Q: The target is a DUF6086 family protein from Streptomyces: MSMNFDIGDETLWNPSNGAGRLFLRQLELFEAELNLPSGIGQGKYWGDPDTLEVDPVAYAEFVRTLVARHCRTGHSVILALSEGFVATAVALARRAGIDVRVPGDTRTTTAAVFTALDTRARELDRSMAC

The starting antibody Fv, numbered sequentially along its heavy chain (HC) and light chain (LC), is: VH: QVQLVQSGAEVKKPGSSVKVSCKASGGTFRRYADSWVRQAPGQGLEYLGYIIPHRGYTRYNQKFKGRVTITADKSTSTAYMELSSLRSEDTAVYYCARDVLHPRTGTFDLYWGQGTMVTVSS VL: DVVMTQSPLSLPVTLGQPASISCRSSQSLQGLLGTNFLYWFQQRPGQSPRRLIYKASNRASGVPDRFSGSGSGTDFTLKISRVEAEDVGVYYCMQGLEFPLTFGQGTKLEIK

A model of the two together, with the target as the first chain:
């Protein structure tokens, strides 16, 4: 069984139900933490709740806010716990045509955290079916 | 405007099979889901399954134990539902329904066929 | 399978008066993002079903504003604020979260 993350007629990501549901649970958690809707909605088809629609405008704001927060935290445990989700969200955003760049902060630690995140997102993109 | 036109009524004997067609016209759709629902006379609605034609993916209600087969022909925008080993309790109106995202409004449109009466009697 | 239970099964109503139909599911219909996968359909005599409400509370295109849906989790309600003659028919709730999709038994609305 699988899920589809679509933008209009294009499928951006076709994960297994396990991977897709884990992503959606984390998405809900980070929506709450940021107090910001992601722009991803379930139930594109009334008979297929496993199809998700991505609103690229809302998702761009969500992902850029998420990345900025990730790159500014000084907590190594928080970074470790969240990196997998944030990297996956970045990979999905880039498939949607959203440009995700290093936050405007020039601190060395921000650049290093973003570089690690960017590397991870590129690795995950190679594994993300579509 | 989108229309779903189903094949005509059928009278069948127990143990035989029926294949109902559902042809969409009045739109250009590449990604959609086609569902099949039935309604016995004087009774409620029962879901049989669906197909997502661009993926070739189908899913069937296990109540029918492999008696239902749903297929599609993308080139003609036509879905098919075949029910085998017919019984008298399969007497019903069979509906197709197409679920499509409307791009300009962002709403989900659900279109219904007119229904196909299938009567199973000895 | 998710069991959908409607009440009442028969609903005689005086023209111009409100009507209310209850639908209960055997498990929560709330998805991971908070969406309630509950749908309401109307079937007028001799016609195909028509979707009235999607995702618990959203009115489908062309549906009059006297129809409203509410509820979450396992308990849902369809309301008609002022019943008109054209509202005669059978009303079904349906869950869209768990396959197979399942319907309530239907509520037959009649004018007294």
């Amino acid at each position: 069984m699988s899920m589809n993350f679509d933008i209009g007629d294009e499928t951006l990501w076709n994960p297994s139900n396990g991977a897709g549901r884990l992503f959606l649970r984390q998405l809900e958690l980070f929506e709450a933490e940021l107090n910001l809707p992601s722009g991803i909605g379930q139930g594109k088809y009334w008979g297929d709740p496993d199809t998700l629609e991505v609103d690229p405008v809302a998702y761009a704001e969500f992902v850029r806010t998420l990345v900025a927060r990730h790159c500014r935290t000084g907590h190594s445990v928080i970074l470790a716990l969240s990196e997998g989700f944030v990297a996956t969200a970045v990979a999905l955003a880039r498939r949607a045509g959203i440009d995700v760049r290093v936050p405007g902060d020039t601190r060395t630690t921000t650049a290093a955290v973003f570089t690690a995140l960017d590397t991870r997102a590129r690795e995950l993109d190679r594994s993300m079916a579509c | 405007q989108v229309q779903l036109v189903q094949s005509g009524a059928e009278v069948k004997k127990p143990g035989s099979s029926v294949k109902v067609s559902c042809k969409a016209s009045g739109g250009t759709f590449r990604r959609y889901a086609d569902s099949w629902v039935r309604q016995a006379p004087g009774q409620g609605l029962e879901y049989l399954g669906y197909i997502i034609p661009h993926r070739g993916y189908t899913r069937y209600n296990q109540k029918f134990k492999g008696r239902v087969t749903i297929t599609a022909d993308k080139s003609t925008s036509t879905a098919y539902m075949e029910l085998s080993s017919l019984r008298s309790e399969d007497t019903a109106v069979y509906y197709c329904a197409r679920d499509v995202l409307h791009p300009r409004t962002g709403t989900f449109d659900l279109y219904w066929g007119q229904g196909t009466m299938v009567t199973v009697s000895s | 399978d998710v069991v959908m239970t409607q009440s009442p099964l028969s609903l005689p109503v005086t023209l111009g008066q409100p009507a209310s139909i209850s639908c209960r599911s055997s498990q929560s219909l709330q998805g991971l993002l908070g969406t309630n996968f509950l749908y309401w359909f109307q079937q007028r005599p001799g016609q195909s079903p028509r979707r009235l409400i999607y995702k618990a509370s959203n009115r489908a295109s062309g549906v009059p504003d006297r129809f409203s849906g509410s509820g979450s989790g396992t308990d849902f309600t369809l309301k008609i604020s002022r019943v008109e003659a054209e509202d005669v028919g059978v009303y079904y709730c349906m869950q869209g979260l768990e396959f197979p999709l399942t319907f309530g038994q239907g509520t037959k609305l009649e004018i007294k």

A: The structures, and every verdict on whether binding rises, falls or holds, are computed rather than measured.

Q: Does the mutant with HC Leu101→Tyr and LC Leu32→Ile retain less affinity than the start?

A: No, it is predicted to hold more, and becomes the running best. HC Tyr101 still lies against target Lys44 and also reaches Glu53. LC Ile32 stays on the target's helical Arg21, Leu24 and Arg25, and its backbone gains a hydrogen bond to Gln42. Either substitution could account for the improvement.

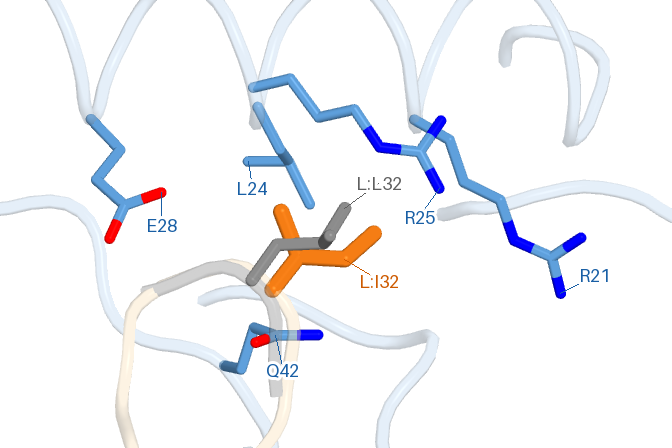
LC Leu32→Ile, with the old side chain gray, the new one orange, and target Arg21, Leu24, Arg25 and Gln42 blue. In every panel, a dashed line is a polar contact in that particular model; the discussion ignores those that don't recur across predictions.

Q: Is HC Arg31→Lys a neutral change as far as binding goes?

A: Yes, it is modelled as neutral, so arginine stays. Lysine keeps the hydrogen bonds to target Asp9 and Thr11 but loses the salt bridge to Asp6 and a backbone hydrogen bond to Tyr45. That bridge appears dispensable.

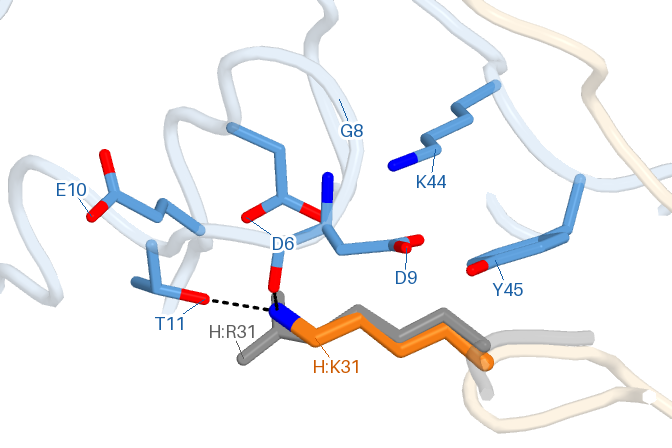
HC Arg31→Lys beside target Asp6, Asp9, Thr11 and Tyr45.

Q: Would HC Asp99→Val leave the antibody binding any differently from the running best?

A: Yes, far more weakly by prediction, and it is dropped. HC Asp99 rests against target Tyr45 and Trp46 and hydrogen-bonds to the Trp46 backbone. Valine's side chain cannot form that bond, a plausible cause, though the mutant cannot be placed reliably enough to read its contacts.

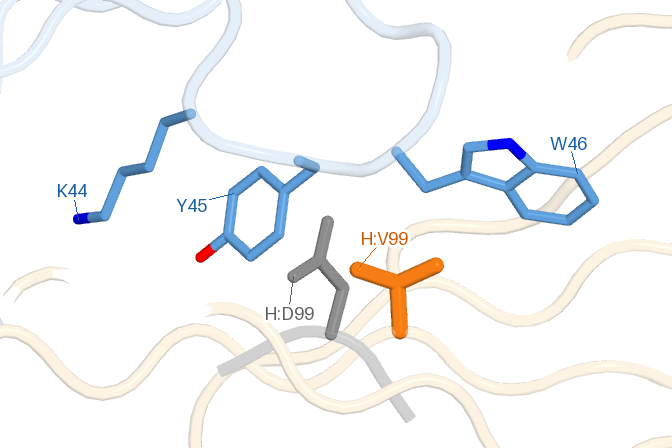
HC Asp99→Val beside target Lys44, Tyr45 and Trp46.

Q: Does HC Arg31→Asn cost any affinity?

A: No, predicted affinity rises, making this the running best. Asparagine gives up target Asp6 and Thr11 but hydrogen-bonds to Asp9, Lys44, Tyr45 and the Gly8 backbone, while HC Arg55 takes over the bridge to Asp6. A short, neutral amide may suit a spot flanked by both charges.

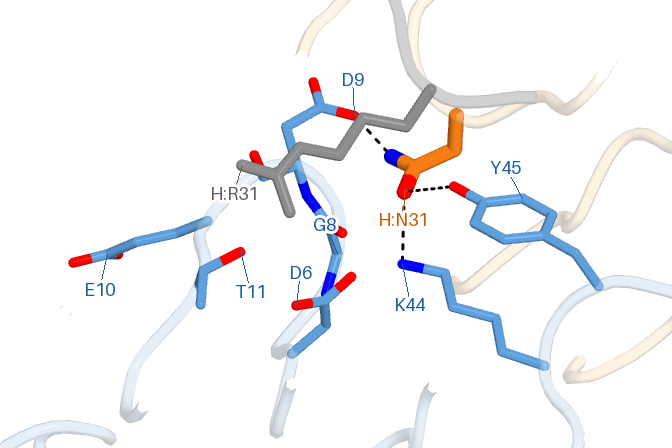
HC Arg31→Asn among target Gly8, Asp9, Lys44 and Tyr45.

Q: Is HC Phe108→Ser together with LC Leu101→Ser neutral?

A: No, the pair is computed to be beneficial, and both carry forward. HC Ser108 lets go of target Lys44, and LC Ser101 only grazes Trp46 and Gly47, where leucine sat snugly. Elsewhere, HC Arg59 gains a salt bridge to target Asp50, and HC Asn31 adds contacts with Gly8 and Asp9. The local losses do not explain the gain, although smaller side chains may let the interface settle differently.

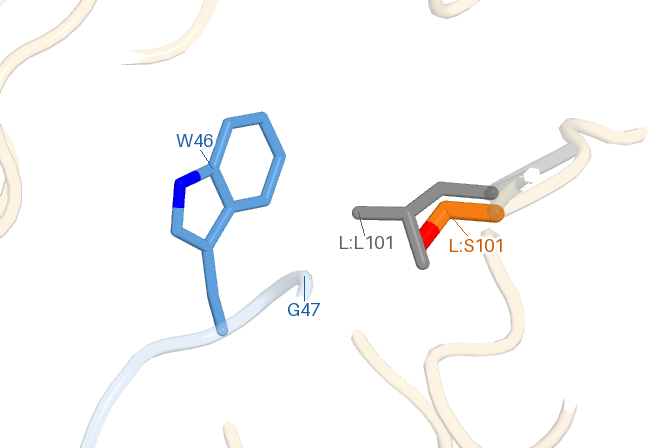
LC Leu101→Ser next to target Trp46 and Gly47.

Q: Would HC Tyr57→Ser make it bind differently?

A: Yes, it is expected to bind more strongly, and becomes the running best. The tyrosine only brushes target Met1, and serine has no lasting contact. Framework residues HC Val37 and HC Tyr47 now meet target Trp46 and Gly47 respectively, so the benefit may be indirect.

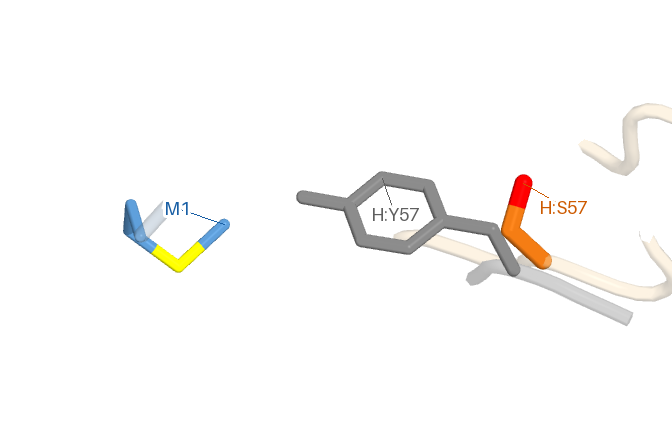
HC Tyr57→Ser near target Met1.

Q: Does the HC Asn31→Ser mutant retain less affinity?

A: No, predicted affinity is about the same, and asparagine stays. Serine loses target Lys44 but hydrogen-bonds to the backbones of Gly8 and Asp9. Since serine matches asparagine, and lysine only matches arginine, the preference seems to be for a small polar residue.

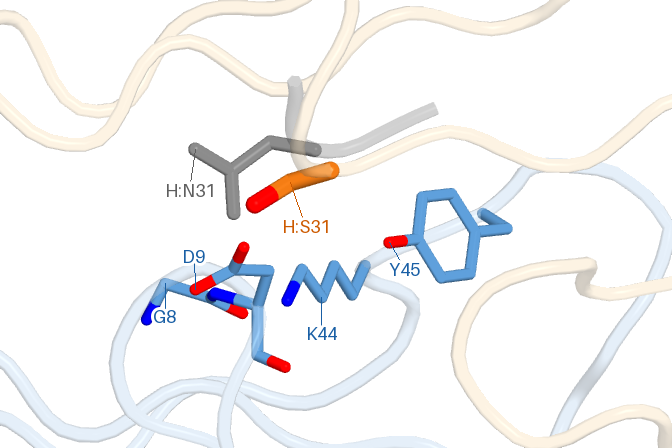
HC Asn31→Ser with target Gly8, Asp9, Lys44 and Tyr45.

Q: Is HC Arg30→Lys neutral for binding?

A: Yes, neutral in the model, and it is not adopted. Arginine's salt bridge to target Asp9 dwindles to a glancing contact. The bridge may be worth little, as is common when water competes for the charges.

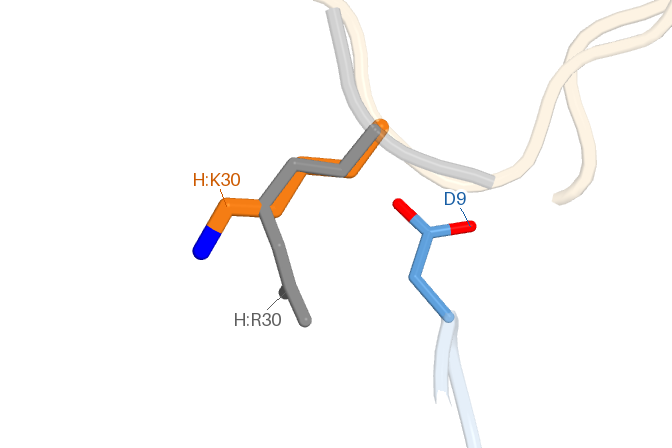
HC Arg30→Lys beside target Asp9.

Q: Would LC Phe37→Glu with LC Leu97→Tyr change how it binds?

A: Yes, predicted binding is weaker, so neither is kept. LC Phe37 covers target Gln42 and Gly43, which glutamate hardly reaches, while LC position 97 only skims Pro49 with either side chain. HC Asn31 also loses hydrogen bonds to target Asp9 and Lys44. Trading a flat ring for a charge may be the cost, but neither substitution is tested alone.

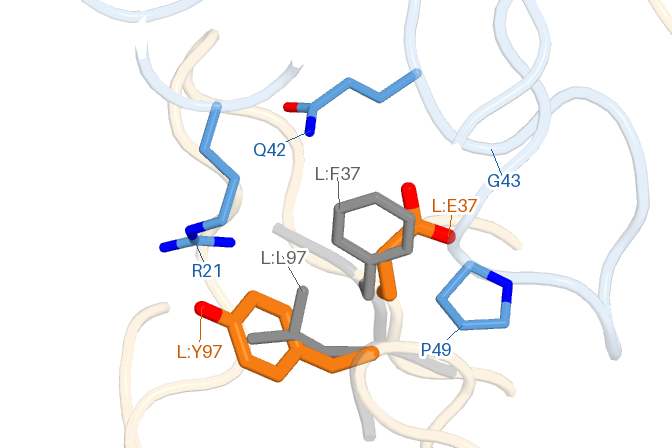
LC Phe37→Glu and LC Leu97→Tyr with target Gln42, Gly43 and Pro49.

Q: Does the mutant with HC Ala33→Val and HC Arg59→Phe retain less affinity?

A: Yes, it is predicted to retain less, and is set aside. HC Phe59 loses arginine's contact with target Met1 and its salt bridge to Asp50. HC Val33 still meets target Tyr45, but some framework contacts with Trp46 and Gly47 disappear. Crowding by valine, loss of the arginine, or both could be responsible.

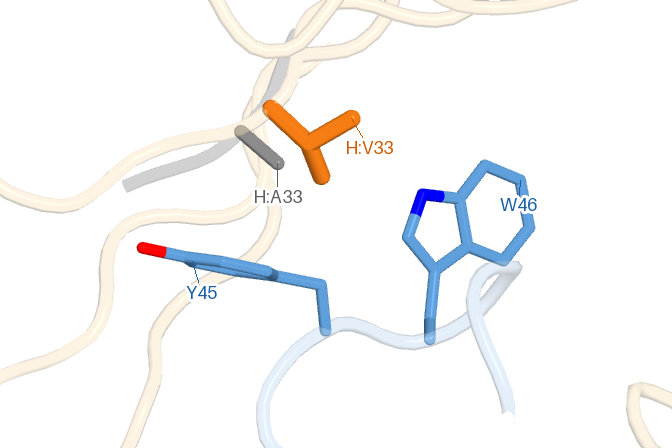
HC Ala33→Val beside target Tyr45 and Trp46.

Q: Is HC Ala33→Gly a neutral substitution?

A: Yes, computed binding holds, and alanine remains. Removing the methyl group leaves little contact with target Tyr45, which suggests that this bit of packing contributes little.

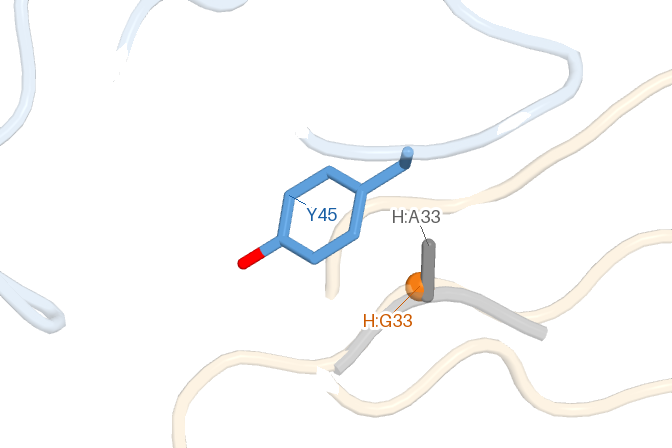
HC Ala33→Gly beside target Tyr45.

Q: Would HC His54→Asn bind any differently from the running best?

A: No, essentially no differently by prediction, so histidine stays. It lies against target Asp9 and hydrogen-bonds to it, whereas asparagine scarcely reaches it. This bond also looks dispensable.

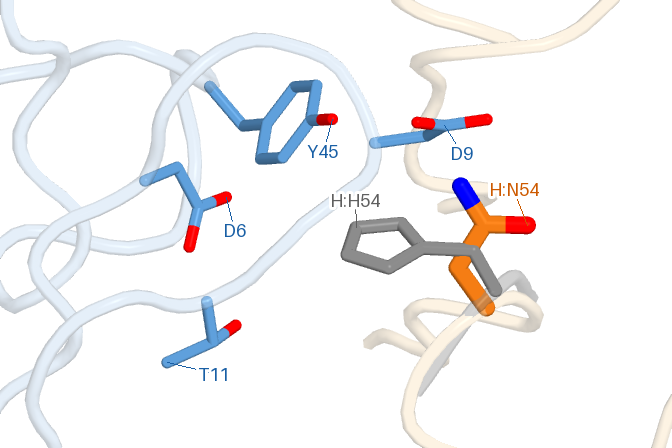
HC His54→Asn near target Asp6, Asp9, Thr11 and Tyr45.

Q: Does combining HC Leu110→Ala with LC Ser101→Asn lower affinity?

A: No, modelled affinity is about the same, and neither carries forward. HC Ala110 touches target Trp46 as leucine does, and LC Asn101 turns serine's faint contact into a hydrogen bond to the Trp46 backbone. Meanwhile, the bridge from HC Arg59 to target Asp50 and some framework packing are lost. Gains and losses may cancel.

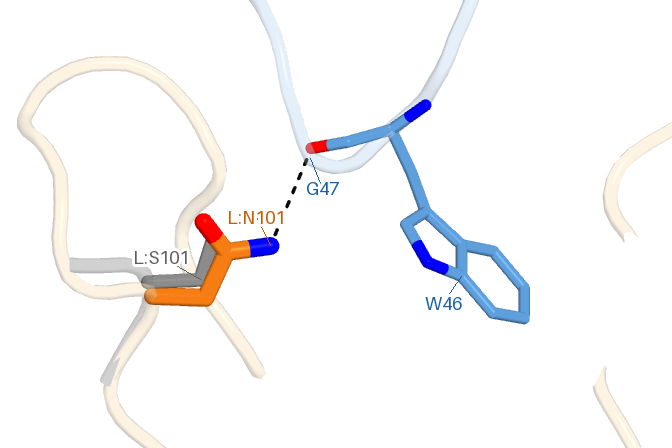
LC Ser101→Asn beside target Trp46 and Gly47.

Q: Is HC Arg30→Ser with LC Ser101→Asn neutral?

A: Yes, it is predicted to be neutral, leaving the running best unchanged. HC Ser30 gives up the salt bridge to target Asp9, and LC Asn101 again bonds to the Trp46 backbone. HC Arg59 again loses target Asp50, so that bridge does not look essential.

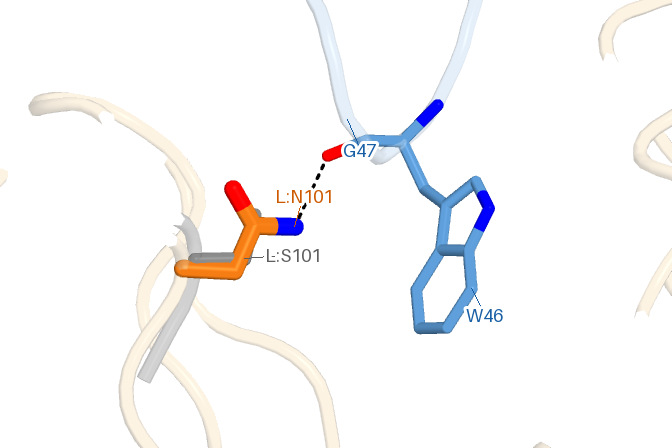
LC Ser101→Asn with target Trp46 and Gly47.

Q: Would HC Arg30→Ser alone alter binding?

A: No, essentially no change is expected, and it is not taken up. Serine makes only marginal contact with target Asp9 where arginine forms a salt bridge. Arginine, lysine and serine all fare alike, so charge seems unnecessary here. This also implies that LC Asn101 brings little net benefit to the previous pair.

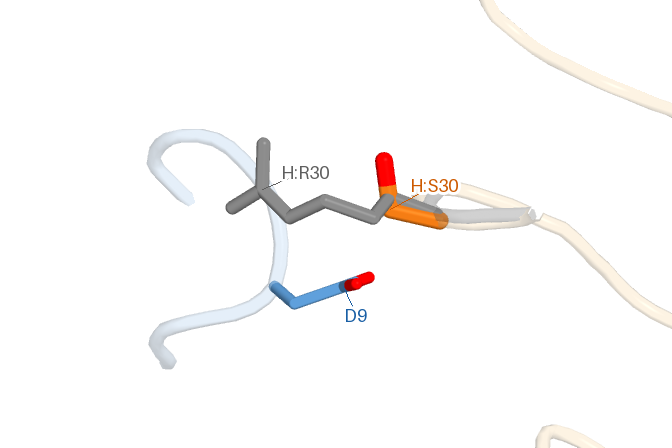
HC Arg30→Ser beside target Asp9.

Q: Which design is best overall?

A: The one carrying HC Arg31→Asn, HC Tyr57→Ser, HC Leu101→Tyr, HC Phe108→Ser, LC Leu32→Ile and LC Leu101→Ser. It is predicted to bind far better than the start, with a confidently modelled interface. Its sequence is: VH: QVQLVQSGAEVKKPGSSVKVSCKASGGTFRNYADSWVRQAPGQGLEYLGYIIPHRGSTRYNQKFKGRVTITADKSTSTAYMELSSLRSEDTAVYYCARDVYHPRTGTSDLYWGQGTMVTVSS VL: DVVMTQSPLSLPVTLGQPASISCRSSQSLQGILGTNFLYWFQQRPGQSPRRLIYKASNRASGVPDRFSGSGSGTDFTLKISRVEAEDVGVYYCMQGLEFPSTFGQGTKLEIK

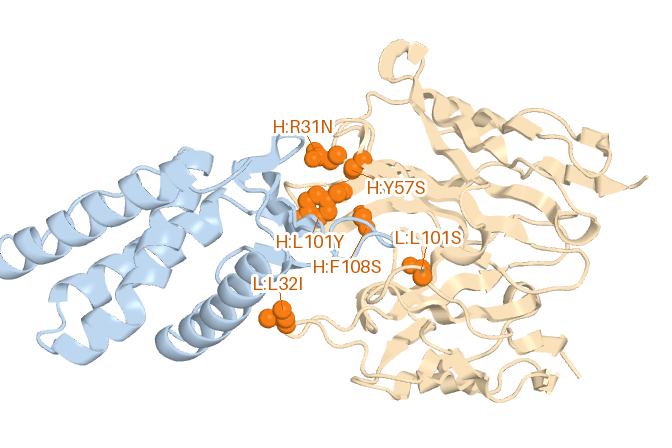
The final complex, with the target pale blue, the binder pale orange and the substituted side chains as orange spheres.

Q: What does this target want from a binder?

A: The predictions favor enclosing the target loop around Tyr45 and Trp46. HC Asp99 bonds to its backbone, while HC Val37, HC Tyr47, HC Trp112, LC Tyr39, LC Phe41 and LC Met94 line a largely hydrophobic pocket for the tryptophan. Alongside, aliphatic LC Ile32 and LC Leu33 cover the target helix around Leu24, aromatic LC Phe37 lies over target Gln42 and Gly43, and HC Arg55 pairs with target Asp6 and Asp48.

They also favor a small polar residue at HC 31 and serine at HC 57. HC Tyr101 with LC Ile32, and HC Ser108 with LC Ser101, are supported only as pairs. HC 30 and HC 54 each tolerate losing their bond to target Asp9.

Above all, the predictions argue against valine at HC 99. They also disfavor combining LC Glu37 with LC Tyr97, or HC Val33 with HC Phe59.